User: My target is an AraC family transcriptional regulator from Bacteroidota: MAYSKADELFLEKLQDTINQNISNQDLDVEHLAEKMNMSRPTLYRKIKSISNLSPNELINLARLKKAAELLNEGLLKIYEISEMVGYSSQSHFGRNFAKQFGMSPTDYLNSRNTEKK
My starting minibinder is: DKEEWYKRKIRGLRIIMDWFADGDDNYPEGNPPFDNFPSKIYKWLESQLEKLEKEMKEYLKKKKKKKKKKKKKKK

Predicted structure:
Amino acid sequence: MAYSKADELFLEKLQDTINQNISNQDLDVEHLAEKMNMSRPTLYRKIKSISNLSPNELINLARLKKAAELLNEGLLKIYEISEMVGYSSQSHFGRNFAKQFGMSPTDYLNSRNTEKK
Amino acid sequence: DKEEWYKRKIRGLRIIMDWFADGDDNYPEGNPPFDNFPSKIYKWLESQLEKLEKEMKEYLKKKKKKKKKKKKKKK
Repeated sequence: MAYSKADELFLEKLQDTINQNISNQDLDVEHLAEKMNMSRPTLYRKIKSISNLSPNELINLARLKKAAELLNEGLLKIYEISEMVGYSSQSHFGRNFAKQFGMSPTDYLNSRNTEKK
Repeated sequence: DKEEWYKRKIRGLRIIMDWFADGDDNYPEGNPPFDNFPSKIYKWLESQLEKLEKEMKEYLKKKKKKKKKKKKKKK
């Protein structure tokens, strides 16, 4: 009962906004707040109050999910994937990917080749 | 009041968990590369949800203890 229709509409708009901007390297908490028509502190408080997550955590998770999807397709080089999901460096992408998934993008691809056999 | 804050966070977090649910729709070949690969984000979110649920349970226990003390003091 503490959850409202307004909260649902906010989360729907938030998801859409993140997804529409996931390939933009300039997407950050300030940019997201602008797209959501609120200040950065207001966006942070709303997201924290409704989910206990930070906006930066959400952006990073969405980028890494998209990267995993692209790795599964197997059509792109790792540097291309990193750019498509909004990282400015392959190095930064690799570290964040490994932090979240416990293996590098390269290790993932190597595991895929081994599993094929 | 604080119970309502926990319930709001728990429901909102469950909605966000659905954003990262199993990648069957995102894996048209029907076989993910690893059984737990897309689910690592979901499992991390699930652990955050479990933390919130535990915190709410502890809050409710303390709230019940305070009510019992007030009743005894009143009588």
Where does it sit?

Model: Its first helix lies against target Leu11, Leu53 and Leu58, and its second against target Leu61, Phe101 and Tyr108. All structures and binding effects here are computed, not measured.

User: Do the substitutions Phe34Glu and Phe37Leu make it bind better?

Model: Yes, predicted binding goes up, making this candidate the incumbent, the design to build on. In the second helix, Leu37 keeps phenylalanine's contacts with target Ala68, Phe97, Phe101 and Tyr108, so this hydrophobic pocket apparently needs no ring. Loop position 34 loses its contact with target Tyr108. Either substitution could supply the gain.

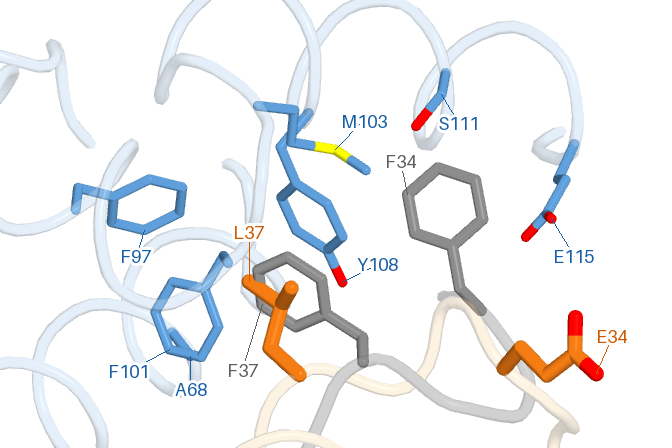
Phe37Leu and Phe34Glu near target Phe101 and Tyr108, with old side chains gray, new ones orange and target residues blue. Here and below, any dashes link polar atoms that lie close in one sampled model; only those that persist from model to model count as bonds in the text.

User: Are Ile16Thr, Asp35Arg and Leu45Lys likely to make it stickier?

Model: No, it is predicted to be far less sticky, with no reliable placement. The incumbent's Ile16 nestles among target Leu11, Leu53 and Leu58, while Leu45 grazes target Leu53 and Leu61. Polarity beside these leucines may outweigh any relief from removing loop Asp35's negative charge near target Glu115.

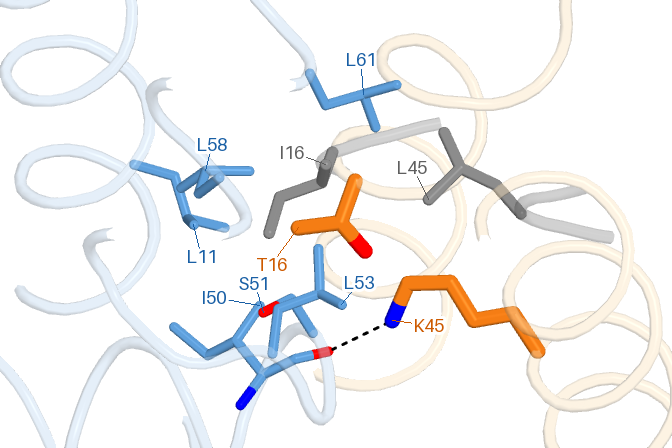
Ile16Thr and Leu45Lys with target Leu11, Leu53, Leu58 and Leu61.

User: Would ordering Leu13Phe with Asp35Glu give me a better binder?

Model: No, a worse one is predicted. In the first helix, Phe13 keeps target Leu53 and adds Ser51, while Glu35 brushes target Tyr108. Binder Trp44 loses target Leu61, so the larger ring may disturb neighboring packing.

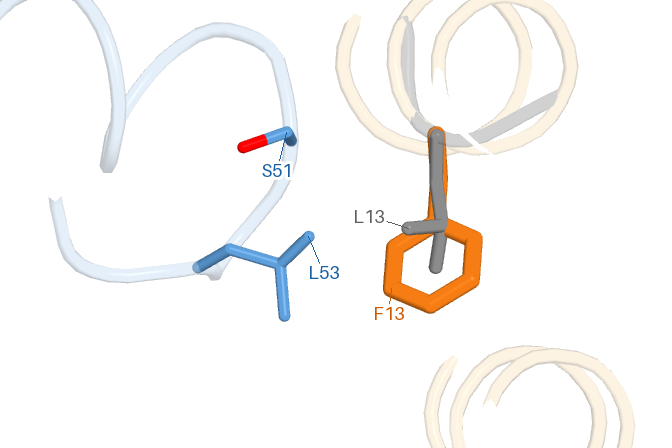
Leu13Phe with target Ser51 and Leu53.

User: Up, down or flat for Arg8Asn, Lys9Gln and Leu45Tyr?

Model: Far down in the prediction, with no dependable complex. The incumbent's Arg8 forms a salt bridge with target Asp7, and Lys9 hydrogen-bonds to target Asn52 and the Lys48 backbone. Shorter, neutral replacements may forfeit these links, though bulky Tyr45 could also interfere.

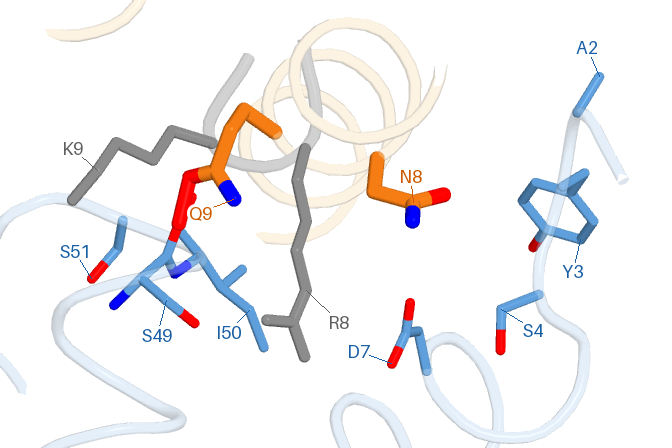
Lys9Gln and Arg8Asn with target Asp7, Ser49 and Ile50.

User: Do Leu37Phe and Leu45Gly improve binding?

Model: No, modelled binding is far worse. Phe37 trades target Phe97 for Leu64 and Lys65, Gly45 makes no lasting contact, and binder Ile16 loses target Leu53 and Leu58. Since the starting design accommodates Phe37, glycine loosening the second helix is a plausible contributor.

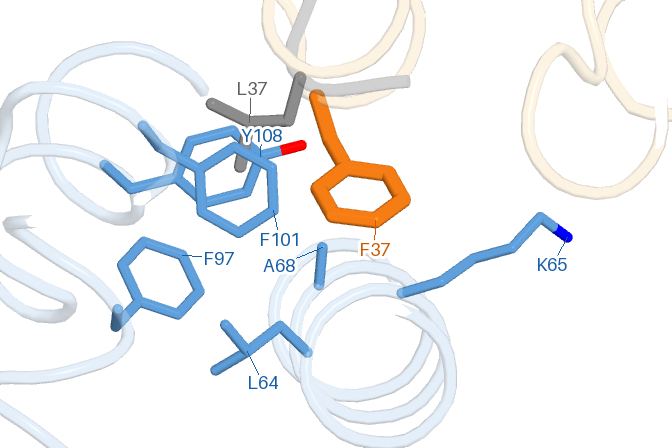
Leu37Phe with target Leu64, Lys65, Phe97 and Phe101.

User: Should Trp5Gln, Asp18Lys and Ile41Leu make it stickier?

Model: Yes, it is predicted to be stickier and becomes the incumbent. In the second helix, Leu41 retains target Lys65 and Phe101 and adds Gln100, perhaps because its branching fits better. Gln5 only skims target Ser49 and position 18 still has no steady contact, but either could contribute.

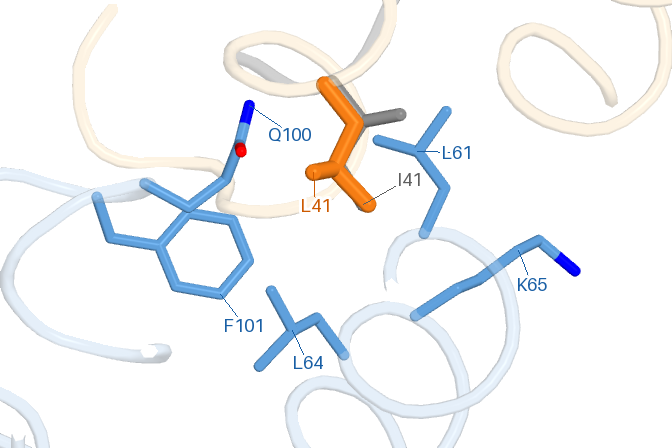
Ile41Leu with target Lys65, Gln100 and Phe101.

User: Would Glu4Ile, Ile15Trp and Phe20Tyr give me a better binder?

Model: No, an equivalent one is expected, so the incumbent stays. Along the first helix, Ile4 reaches target Met1 and Ala2, Trp15 adds a hydrogen bond to target Glu8, and Tyr20 adds one to the target's Ala62 backbone. These bonds may merely repay the cost of displacing water.

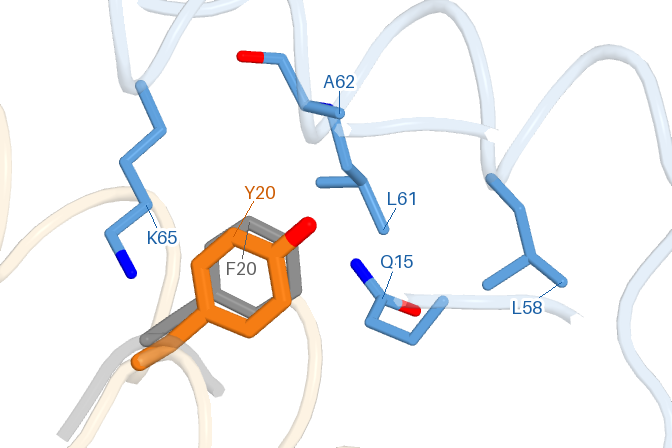
Phe20Tyr with target Leu61, Ala62 and Lys65.

User: Which way does binding move with Gln5Leu, Leu37Trp and Trp44Met?

Model: Down, by prediction. Trp37 gains target Lys65 but loses Phe97, Met44 keeps target Leu61 but loses Leu53, and Leu5 has no steady partner. Tryptophan may be too large at 37 yet useful at 44, where it spans two leucines.

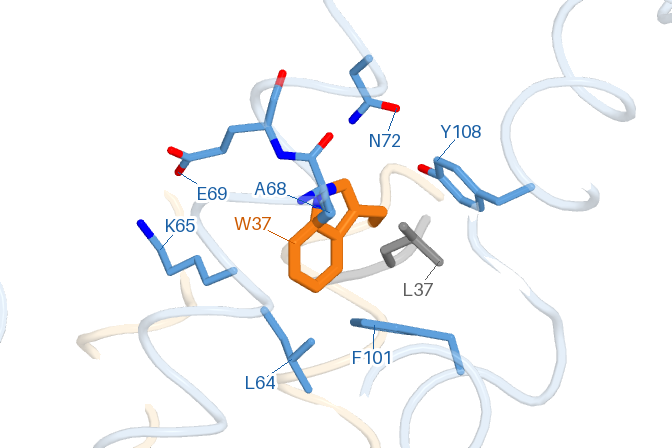
Leu37Trp with target Lys65, Ala68, Phe101 and Tyr108.

User: Does it bind better with Glu4Asp, Ile16Phe and Leu41Glu?

Model: No, computed binding is far worse, and its placement is uncertain. Glu4 has no steady contact to lose, so the likelier causes are Phe16 crowding the target's leucines and Glu41 bringing charge against target Phe101.

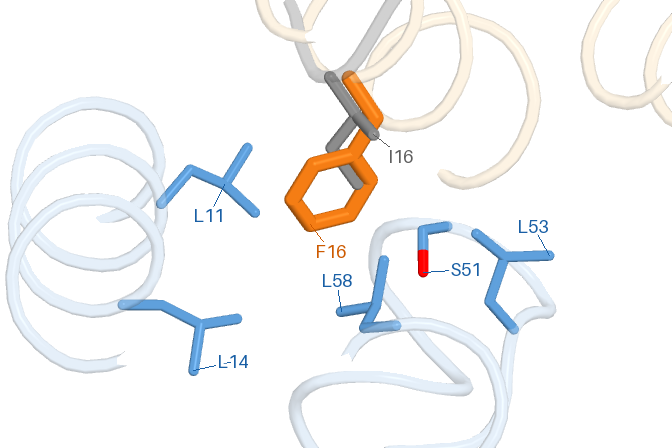
Ile16Phe with target Leu11, Leu53 and Leu58.

User: Is a candidate with Leu41Gly and Leu52Tyr likely to be stickier?

Model: No, it is expected to be much less sticky. Gly41 loses target Lys65 and scarcely reaches Gln100 and Phe101, while Tyr52 meets target Asn52 as leucine does. The binder shifts, losing hydrogen bonds to target Asn52 and Gln15, which suggests Leu41 helps seat it.

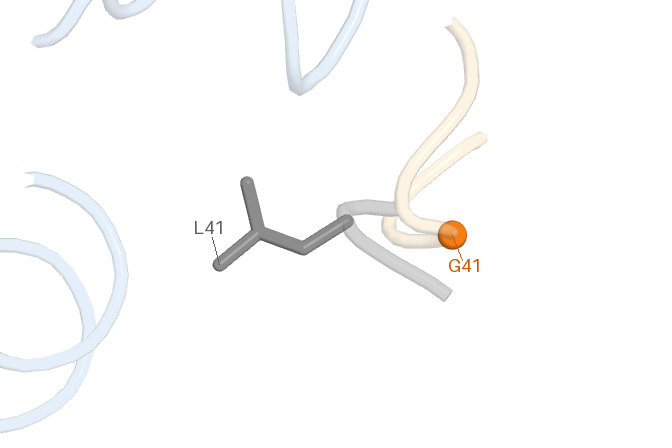
Leu41Gly, with the old binder laid onto the new pose.

User: Would ordering Ile16Val with Phe20Glu get me something better?

Model: No, a worse binder is predicted. The shorter Val16 keeps target Leu53 and Leu58 but loses Leu11. Glu20 gives up the ring's packing against target Leu61 and only grazes Lys65, so opposite charge seems a poor replacement for hydrophobic coverage.

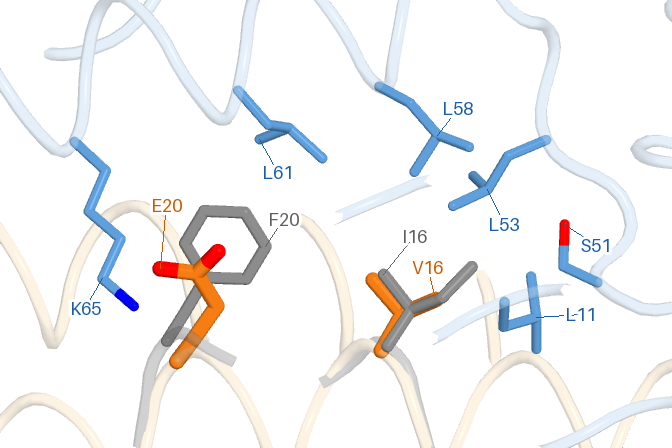
Ile16Val and Phe20Glu with target Leu11, Leu61 and Lys65.

User: Up, down or flat with Arg8Tyr, Gly12Val and Trp19Ser?

Model: Sharply down in the prediction, with no convincing pose. Arg8's salt bridge goes, as does the Trp19 ring that covers target Leu11 and hydrogen-bonds to Gln15. Valine may also crowd the spot where Gly12 approaches target Leu11, Ile50 and Ser51.

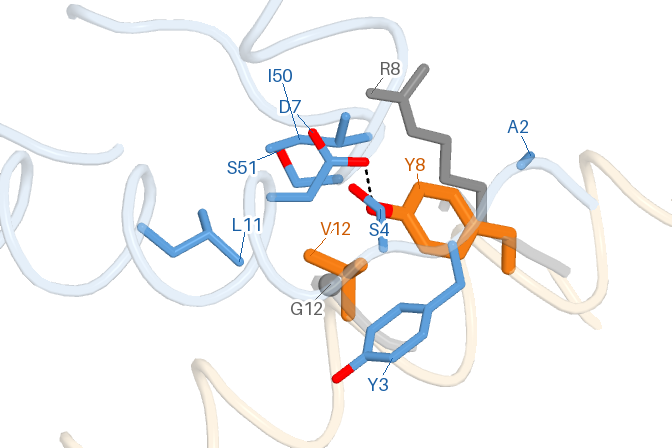
Arg8Tyr and Gly12Val with target Asp7, Leu11 and Ile50.

User: Do Ile16Arg and Leu45Met strengthen binding?

Model: No, predicted binding is far weaker, without a trustworthy pose. Methionine preserves the hydrophobic character of Leu45, which touches target Leu61, so Arg16's charge among the target's leucines is the stronger suspect.

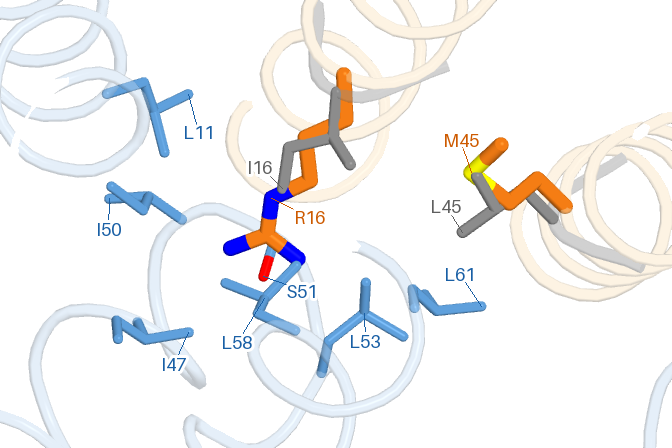
Ile16Arg and Leu45Met laid onto the earlier pose, with target Leu11, Leu53, Leu58 and Leu61.

User: Are Lys40Gln, Met56Tyr and Lys75Gln likely to add stickiness?

Model: No, predicted binding is about unchanged, and the incumbent stays. Gln40 rests against target Phe101 as lysine does, suggesting the charge is dispensable. Binder positions 56 and 75 make no steady contact before or after.

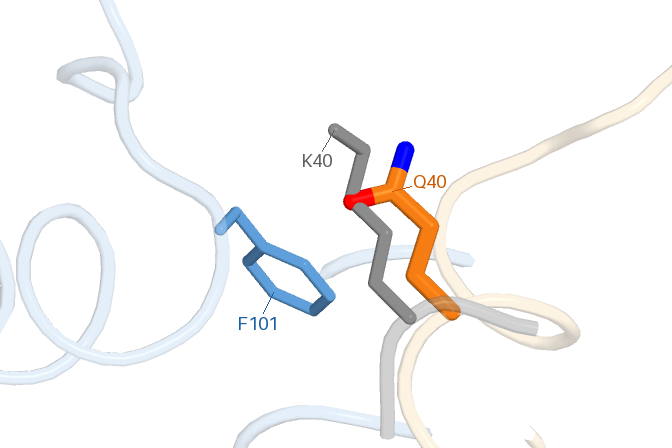
Lys40Gln with target Phe101.

User: Would Asn36Pro, Pro38Arg and Lys40Met give me a better binder?

Model: Yes, a better one is predicted, and it becomes the incumbent. Pro36 newly brushes target Tyr108, Arg38 lies against target Lys65 where proline only grazes Ala68, and Met40 keeps target Phe101. Binder Asp35 gains a hydrogen bond to target Asn72. Methionine may suit the aromatic surface, and proline the helix's very start, but their effects are not separated.

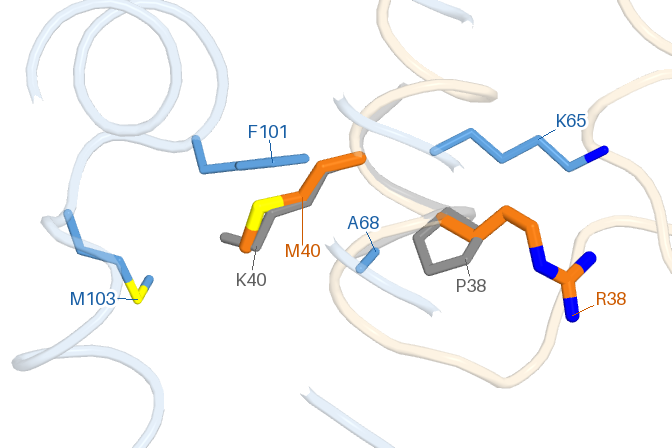
Lys40Met and Pro38Arg with target Lys65, Ala68 and Phe101.

User: Which way do Ile16Trp, Arg38Glu and Leu41Val move binding?

Model: Far down, as modelled. Trp16 loses target Leu53 and reaches Leu14 and Gln15, apparently displacing binder Trp19, which loses target Leu11 and its hydrogen bond to Gln15. Glu38 sits near the like charge of target Glu69, and Val41 keeps target Phe101 but loses Leu64, Lys65 and Gln100.

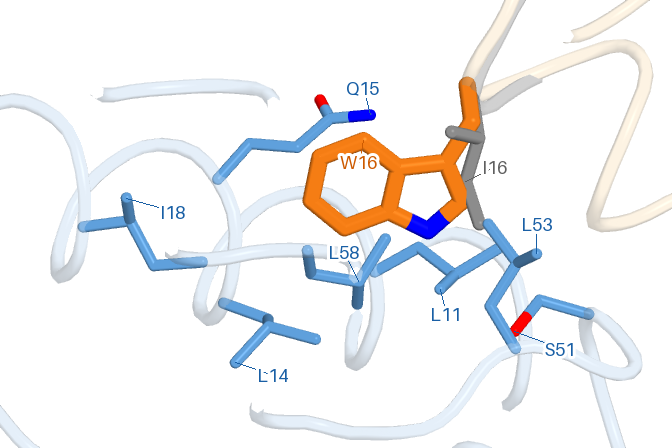
Ile16Trp with target Leu11, Leu14, Gln15 and Leu58.

User: Do Ile16Asn, Met40Gln and Leu41Glu make it bind better?

Model: No, predicted binding is far worse, with no reliable arrangement. Polar groups replace hydrophobic ones facing both the target's leucine cluster and its Phe101, where burying them is probably costly.

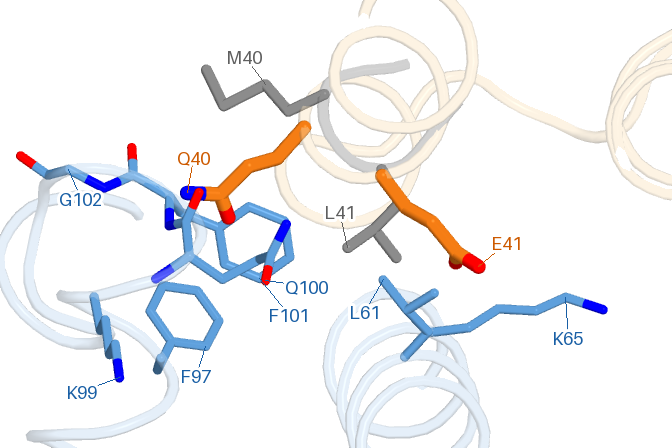
Leu41Glu and Met40Gln laid onto the earlier pose, with target Lys65, Gln100 and Phe101.

User: Which candidate is best overall?

Model: The incumbent, carrying Trp5Gln, Asp18Lys, Phe34Glu, Asn36Pro, Phe37Leu, Pro38Arg, Lys40Met and Ile41Leu. It is predicted to bind far better than the start, with a confidently modelled interface: DKEEQYKRKIRGLRIIMKWFADGDDNYPEGNPPEDPLRSMLYKWLESQLEKLEKEMKEYLKKKKKKKKKKKKKKK

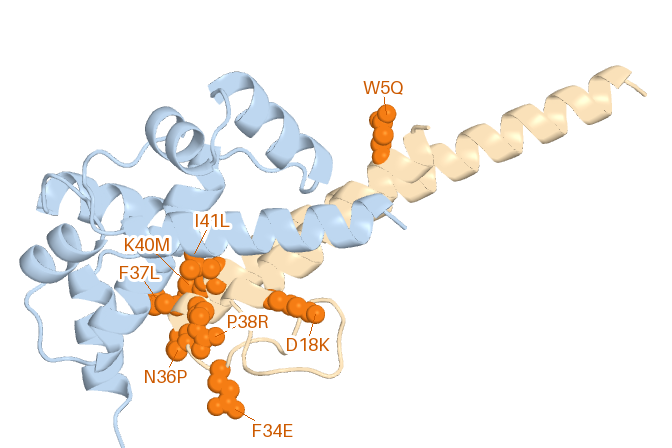
The final complex, with the target pale blue, the binder pale orange and substituted side chains as orange spheres.

User: What does this target want from a binder?

Model: The predictions favor well-fitted hydrophobic side chains on two patches, although grouped substitutions make each preference an inference. On the target's leucine-rich patch, they favor binder Ile16, flanked by Leu13 and aromatics at 19, 20 and 44. Around target Phe101, they favor binder Leu37 and Leu41, with Met40 alongside. Polar links complete the interface: binder Arg8, Lys9, Trp19 and Asp35 to target Asp7, Asn52, Gln15 and Asn72, respectively.

They disfavor candidates that shrink, enlarge or add polarity to binder position 16, put rings at 37, shorten or charge 41, or place glycine at 45. Extra contacts alone do not guarantee better predicted binding.